# Designing an antibody Fv against Naa38

The target is N-alpha-acetyltransferase 38 (Naa38), a NatC auxiliary subunit from Saccharomycetaceae.

Target sequence: MDILKLSDFIGNTLIVSLTEDRILVGSLVAVDAQMNLLLDHVEERMGSSSRMMGLVSVPRRSVKTIMIDKPVLQELTANKVELMANIV

Starting heavy chain (HC) and light chain (LC), each numbered sequentially: VH: EVQLVESGGGLVQPGGSLRLSCAASGFFSFPFTSHWVRQAPGKGLEWVASIHTSSGATSYADSVKGRFTISADTSKNTAYLQMNSLRAEDTAVYYCARSFVGIDLEGGVVDAIKYWGQGTLVTVSS VL: DIQMTQSPSSLSASVGDRVTITCRASQSIYSTLAWYQQKPGKAPKLLIYSASNLQSGVPSRFSGSRSGTDFTLTISSLQPEDFATYYCQQDLLLYTPYTFGQGTKVEIK

Co-folded model of the target and the binder:
Amino acid sequence: MDILKLSDFIGNTLIVSLTEDRILVGSLVAVDAQMNLLLDHVEERMGSSSRMMGLVSVPRRSVKTIMIDKPVLQELTANKVELMANIV
Amino acid sequence: EVQLVESGGGLVQPGGSLRLSCAASGFFSFPFTSHWVRQAPGKGLEWVASIHTSSGATSYADSVKGRFTISADTSKNTAYLQMNSLRAEDTAVYYCARSFVGIDLEGGVVDAIKYWGQGTLVTVSS
Amino acid sequence: DIQMTQSPSSLSASVGDRVTITCRASQSIYSTLAWYQQKPGKAPKLLIYSASNLQSGVPSRFSGSRSGTDFTLTISSLQPEDFATYYCQQDLLLYTPYTFGQGTKVEIK
Repeated sequence: MDILKLSDFIGNTLIVSLTEDRILVGSLVAVDAQMNLLLDHVEERMGSSSRMMGLVSVPRRSVKTIMIDKPVLQELTANKVELMANIV
Repeated sequence: EVQLVESGGGLVQPGGSLRLSCAASGFFSFPFTSHWVRQAPGKGLEWVASIHTSSGATSYADSVKGRFTISADTSKNTAYLQMNSLRAEDTAVYYCARSFVGIDLEGGVVDAIKYWGQGTLVTVSS
Repeated sequence: DIQMTQSPSSLSASVGDRVTITCRASQSIYSTLAWYQQKPGKAPKLLIYSASNLQSGVPSRFSGSRSGTDFTLTISSLQPEDFATYYCQQDLLLYTPYTFGQGTKVEIK
């Protein structure tokens, strides 16, 4: 059994690398059936430059990689494991 | 091109000290975990130590606790392994490595060691 | 601490053979297991993550599976470039120490 899936990350900050070496940092709000991402509070980073973009829809095909900070993942994983142990 | 390069290996006597460095290039600026993994001649892989760059959290294998210290200087994009009180059983090729927590849109979560350096040999011998 | 017991320690096979390598965890680790390939004088290379997911650029003849605490790496049709040592590892999500299996050397028959 897999512990986490993409929808479990809703409400958490993701680091999305796009084509052309662009990075979006934002909170995951939603994921649709085609795995397109809706991010809010988005900061776009390119090299040393950045700009705020607010709410951004990211097509799946534009996504190069998706990263999350490890302590956030560890907390989500621990909470999920604890929940599964209590359901029996 | 993504690259990790170890340096600082060599011959040292038992009880001596050595400092390994791992210089990185070609990575985006993300939080990541830096690792040292060693392999004694003819033997398997042994994880040694890790440091997470955003929290500073460290962890060590029992075989090296109290003797080895992992650190990172994010401004120089470099990780270090300070090795003290070296023993013959510490003789190995030392790899530096990086893991990033990735989310695979089809395959779930990735937290495995994707990027490896070429290794540097440490020999602890009289 | 999690122990990873890998078997066999070595095997001999011919090109075209189906090869199976097993790794057993001493307690449940869910699907938090990775497989690596290492050739002599080279750094390890990630093959499989999360027990069954193929790393980008890895040929489709490699596959991974899980049954409880038993994990399997399968090479469906062995190629000359697949002669190497294979390691399992509990991946980095759950606990330290991060334990590798002892390795399985796949040799030409």

Every structure here, and every gain, loss or lack of change in binding, is computed rather than measured.

## Around target Asp69 and Lys70

How does HC Asp111Tyr change binding to the target?

Prediction: It erodes binding. HC Asp111 packs against target Lys70 and forms a salt bridge with it. Tyrosine cannot be placed with confidence, but losing the negative charge is a plausible cause. The starting design stays.

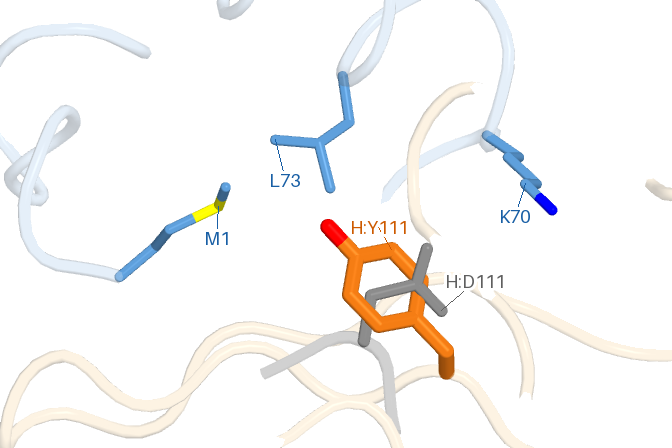
HC Asp111Tyr near target Met1, Lys70 and Leu73, with the old side chain gray, the new one orange and the target blue. The close-ups each come from a single predicted structure, whose polar contacts are dashed; the text follows the consensus of the predictions, so the two can differ.

Is HC Ser54Thr/Ser55Asp with LC Thr32Lys harmful or helpful to the complex?

Prediction: Helpful. HC Thr54 keeps serine's hydrogen bond to target Asp69 and adds packing, while HC Asp55 settles against target Pro71, which serine only grazed. LC residue 32 trades a faint contact with target Ile3 for one with Asp2. Elsewhere, HC Leu105 leaves target Ile66 and LC Tyr30 leaves target Met84. No single mutation can take the credit, and all three carry forward.

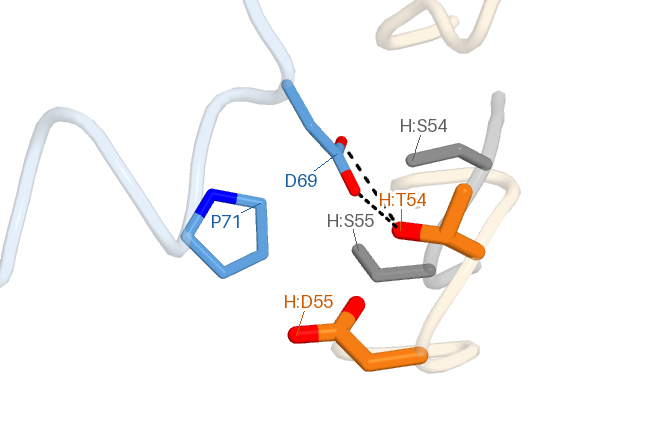
HC Ser54Thr/Ser55Asp beside target Asp69 and Pro71.

## The CDR3 loops

Is the HC Ile103Leu candidate worse at binding than the best design so far?

Prediction: Yes, it is worse. HC Ile103 nestles against target Phe9, Ile66 and Ile68. Leucine keeps the backbone hydrogen bond to Ile66 but no longer packs against Ile68. The isomers are similarly hydrophobic, so the position of the branch probably matters. Isoleucine stays.

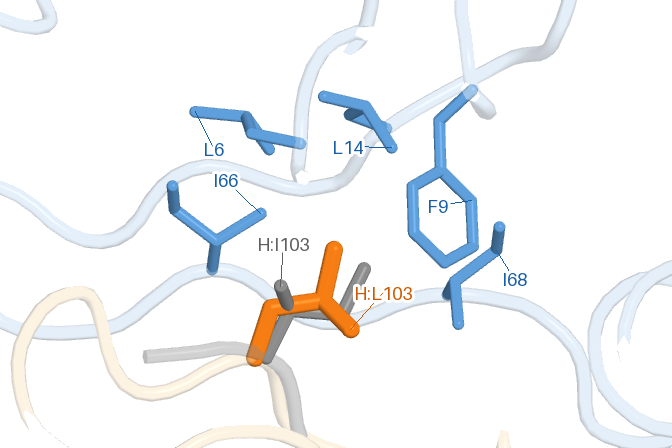
HC Ile103Leu among target Phe9, Ile66 and Ile68.

Does LC Tyr95Phe improve binding over the best design so far?

Prediction: No, binding declines, and tyrosine is kept. Neither side chain at this CDR3 position touches the target steadily, so the contacts do not explain the loss.

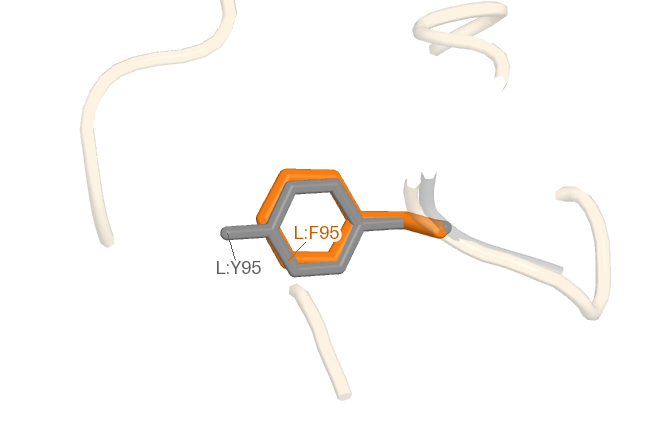
LC Tyr95Phe, with no target residue close enough to draw.

Would HC Leu105Phe help or hurt the interaction?

Prediction: It would help. HC Leu105 rests only on target Arg60, whereas phenylalanine also reaches Met35, Val63 and Ile66. The broad ring appears to cover a hydrophobic patch that leucine leaves open. This candidate becomes the best design so far.

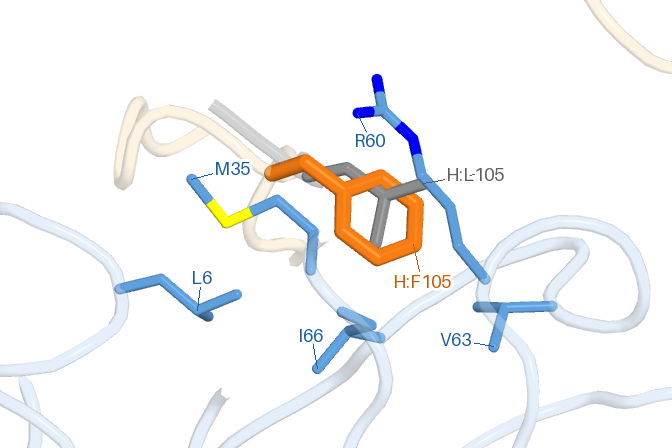
HC Leu105Phe with target Met35, Arg60, Val63 and Ile66.

## The CDR1 loops and HC CDR3

How does HC Ser29Thr/Pro31Leu/Val109Met compare with the best design so far?

Prediction: It probably underperforms by a wide margin. HC residue 29 loses its backbone hydrogen bond to target Arg45, and residue 31 moves from target Asp69 to Ile15. HC Met109 adds target Leu4 to valine's contact with Leu73. HC Phe30 swaps target Met67 for Arg45, and contacts with target Pro71 and Met1 loosen. A rearranged HC CDR1 may be responsible, but the mutations cannot be judged separately. None is kept.

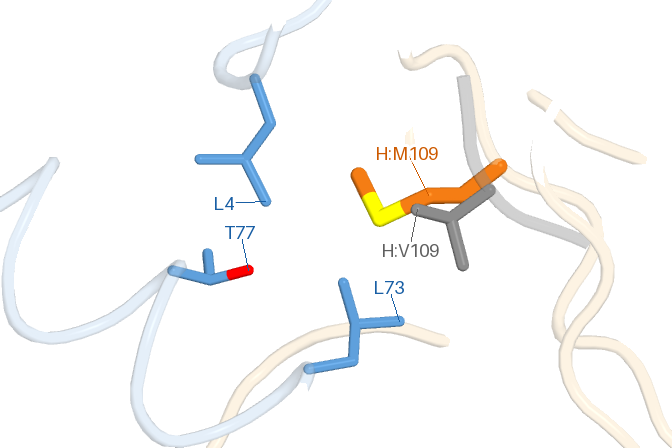
HC Val109Met near target Leu4, Leu73 and Thr77.

What does HC Asp104Glu/Asp111Pro with LC Tyr30Ile do to binding?

Prediction: It erodes binding sharply. None of the new residues holds a steady contact. Gone are HC Asp111's salt bridge to target Lys70, LC Tyr30's packing on target Met1 and HC Asp104's faint touch on target Leu6. The pose shifts, taking HC CDR1 off target Arg45 and Met67, although HC Thr33 gains a hydrogen bond to target Asp69. The lost salt bridge fits the Asp111Tyr result but may not be the only cause. The candidate is dropped.

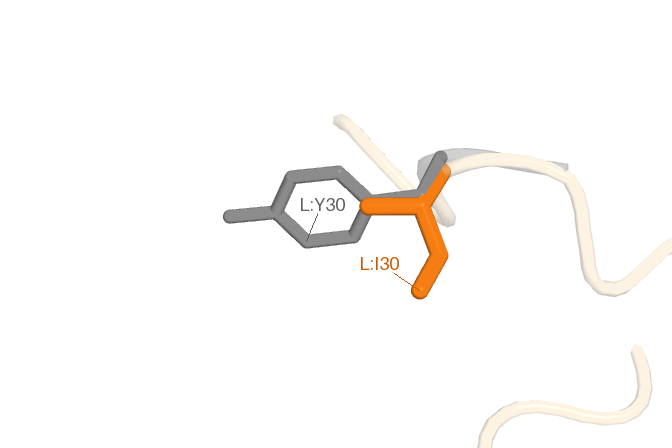
LC Tyr30Ile, with the old binder laid onto the new pose and no target residue close enough to draw.

Is HC Phe30Met/Gly107Phe with LC Tyr30Phe helpful or harmful?

Prediction: Very harmful. HC Met30 keeps target Met67 but gives up Ile15, which HC Pro31 picks up. HC Gly107 lies lightly against target Leu4, Lys5, Leu6 and Phe9, while its bulky replacement only brushes Asp2. LC residue 30 moves from target Met1 to Ile3. A new backbone hydrogen bond from HC Val109 to target Asp2 does not rescue the set, which is discarded.

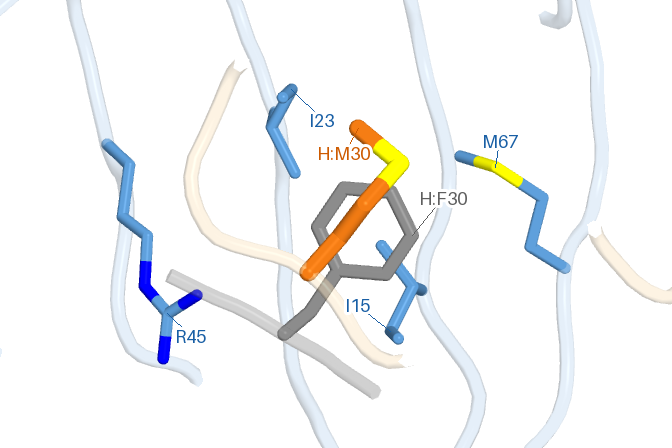
HC Phe30Met with target Ile15, Ile23, Arg45 and Met67.

Is HC Gly107Asn worse at binding than the best design so far?

Prediction: Yes, far worse. Asparagine loses glycine's light contacts with the target's N-terminal region, and LC Tyr30 leaves target Met1, though HC Glu106 gains a salt bridge to target Arg60. Taken with the Gly107Phe candidate, this suggests that the loop needs glycine's small size or backbone freedom. Glycine stays.

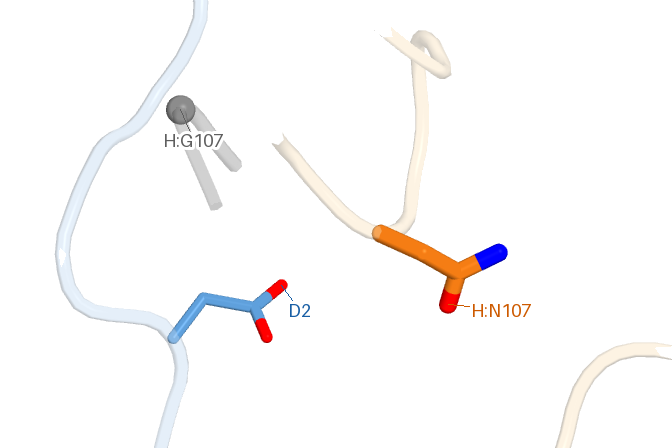
HC Gly107Asn near target Asp2, with the old binder laid onto the new pose.

Has binding improved with HC Phe28Pro/Ser29Asp/Thr33Asp?

Prediction: No, it has declined. HC Asp33 turns a marginal contact with target Lys70 into a salt bridge. However, HC Pro28 loses phenylalanine's packing on target Ile23, which passes to HC Phe30, and HC Asp29 lacks the backbone hydrogen bond to target Arg45. Contacts with target Pro71 and Met1 also fade. These losses seem to outweigh the new charge pair, and the set is dropped.

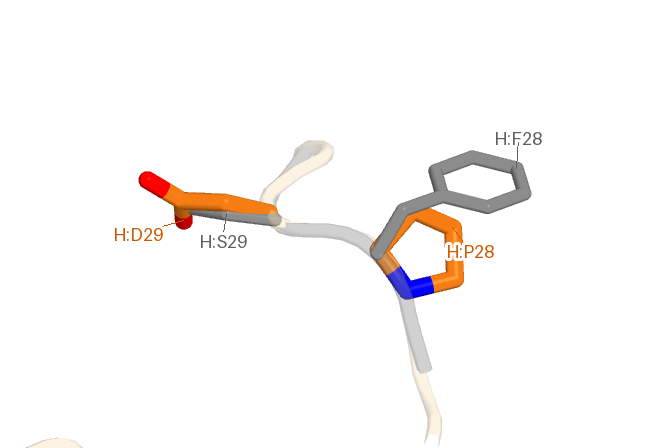
HC Phe28Pro/Ser29Asp, with the old binder laid onto the new pose and no target residue close enough to draw.

Would LC Tyr30Trp help or hurt the interaction?

Prediction: Neither, really. Tryptophan keeps tyrosine's packing on target Met1 and extends to Ile3. Extra contact with a possibly mobile chain end may be worth little. Tyrosine remains.

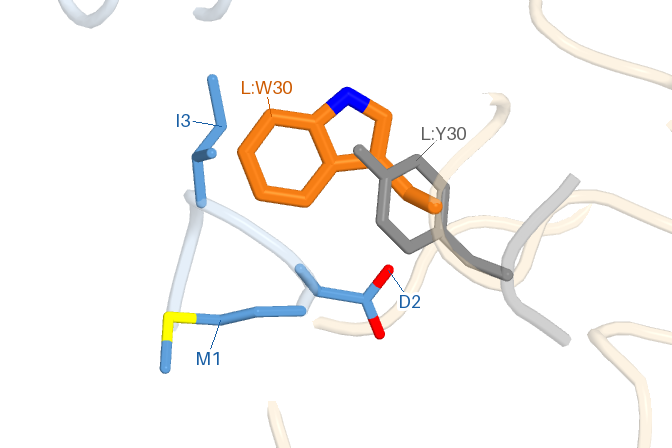
LC Tyr30Trp beside target Met1, Asp2 and Ile3.

## Near target Lys70, Leu73 and Gln74

How does LC Tyr98Phe measure up against the best design so far?

Prediction: It probably outperforms it by a wide margin. Removing the hydroxyl ends LC Tyr98's hydrogen bond to target Lys70, and phenylalanine makes no steady target contact. The backbone of LC Leu92 now bonds to Lys70 instead, perhaps a better arrangement for the lysine. The mutation carries forward.

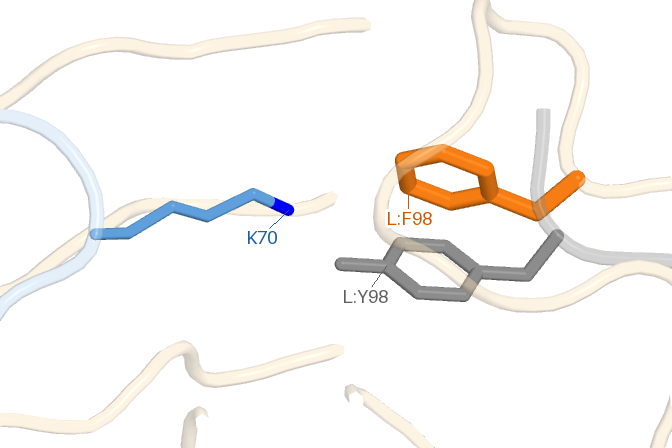
LC Tyr98Phe near target Lys70.

How does HC Val109Ala change binding?

Prediction: It erodes binding greatly. Alanine still touches target Leu73, and HC Val101 now does too. But the LC Leu92 bond to target Lys70 disappears, as do LC Lys32's salt bridge to target Asp2 and HC Asp55's packing on target Pro71. Valine's bulk may brace the surrounding loops, and it is retained.

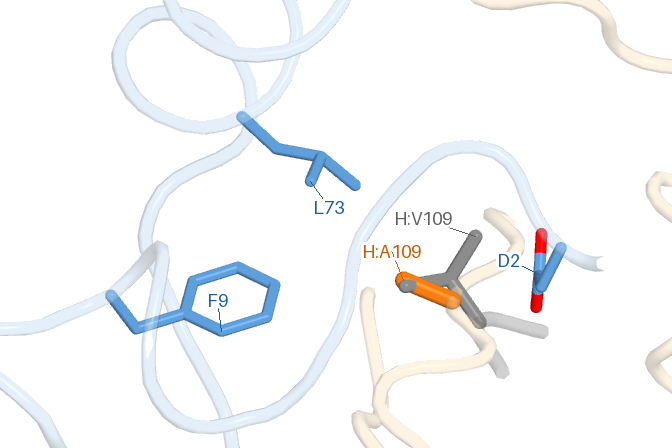
HC Val109Ala with target Asp2, Phe9 and Leu73.

Is LC Leu94Pro harmful or helpful to the complex?

Prediction: Very harmful. LC Leu94 has no steady target contact in the best design so far, and proline only skims target Gln74. Yet LC Leu92 loses its bond to target Lys70 and LC Leu93 comes off target Leu73. Proline's constrained backbone probably distorts the loop, a cost that new packing between HC Phe105 and target Leu6 does not offset. Leucine stays.

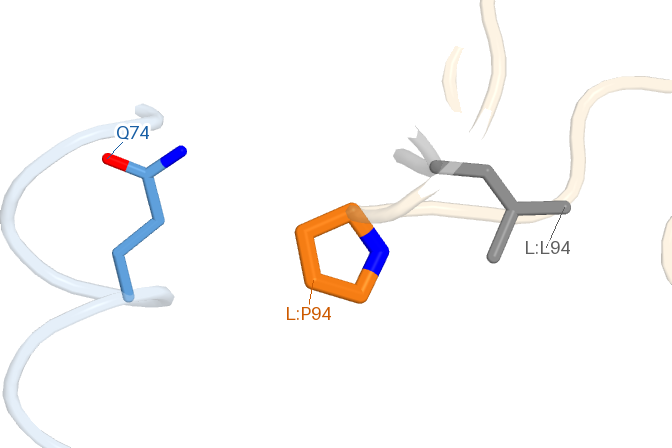
LC Leu94Pro near target Gln74.

## The edge of HC CDR1

Is HC Phe28Asn worse at binding than the best design so far?

Prediction: Yes, much worse, so phenylalanine is kept. HC Phe28 packs against target Ile23 in earlier designs, but here neither residue makes steady contact, leaving the drop unexplained.

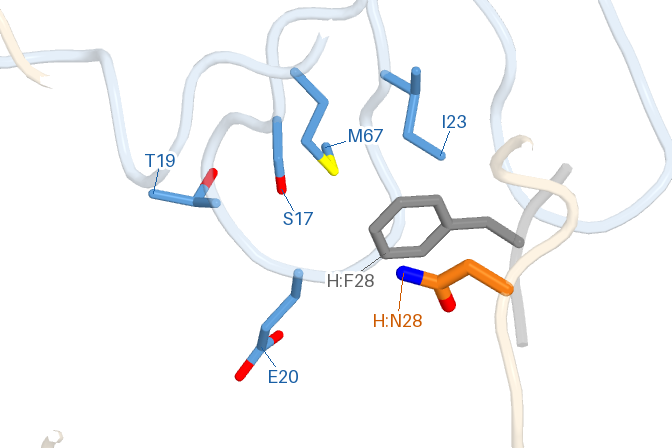
HC Phe28Asn near target Glu20, Ile23 and Met67.

## What this target favors

The best design overall combines HC Ser54Thr/Ser55Asp/Leu105Phe with LC Thr32Lys/Tyr98Phe. It has a confidently modelled interface and is predicted to bind far better than the starting design.

Its sequence: VH: EVQLVESGGGLVQPGGSLRLSCAASGFFSFPFTSHWVRQAPGKGLEWVASIHTTDGATSYADSVKGRFTISADTSKNTAYLQMNSLRAEDTAVYYCARSFVGIDFEGGVVDAIKYWGQGTLVTVSS VL: DIQMTQSPSSLSASVGDRVTITCRASQSIYSKLAWYQQKPGKAPKLLIYSASNLQSGVPSRFSGSRSGTDFTLTISSLQPEDFATYYCQQDLLLYTPFTFGQGTKVEIK

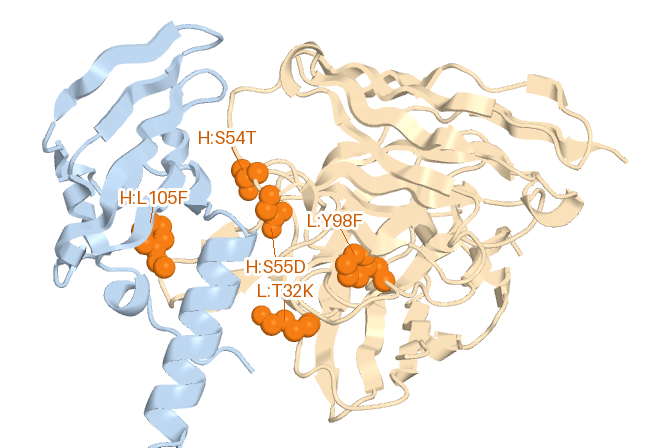
The whole final complex, with the target pale blue, the binder pale orange and side chains that differ from the start as orange spheres.

The predictions favor a hydrophobic HC CDR3 whose backbone pairs with target Ile66 and Ile68 through HC Ile103 and Val101. They prefer isoleucine at HC 103, an aromatic ring at HC 105 over target Met35, Val63 and Ile66, glycine at HC 107, and valine at HC 109. HC Phe30 and Phe100 cover target Met67, and LC Leu93 shares target Leu73 with HC Val109.

Among polar contacts, they favor an acidic HC 111 and the LC Leu92 backbone as partners for target Lys70, with phenylalanine rather than tyrosine at LC 98. HC His52 and Thr54 hydrogen-bond to target Asp69, HC Asp55 rests on target Pro71, the HC Ser29 backbone holds target Arg45, and LC Lys32 pairs with target Asp2.

They argue against removing the HC 111 charge, enlarging HC Gly107, shrinking HC Val109 or placing proline at LC 94. HC Phe28 and LC Tyr95 also appear worth keeping, even without steady target contacts.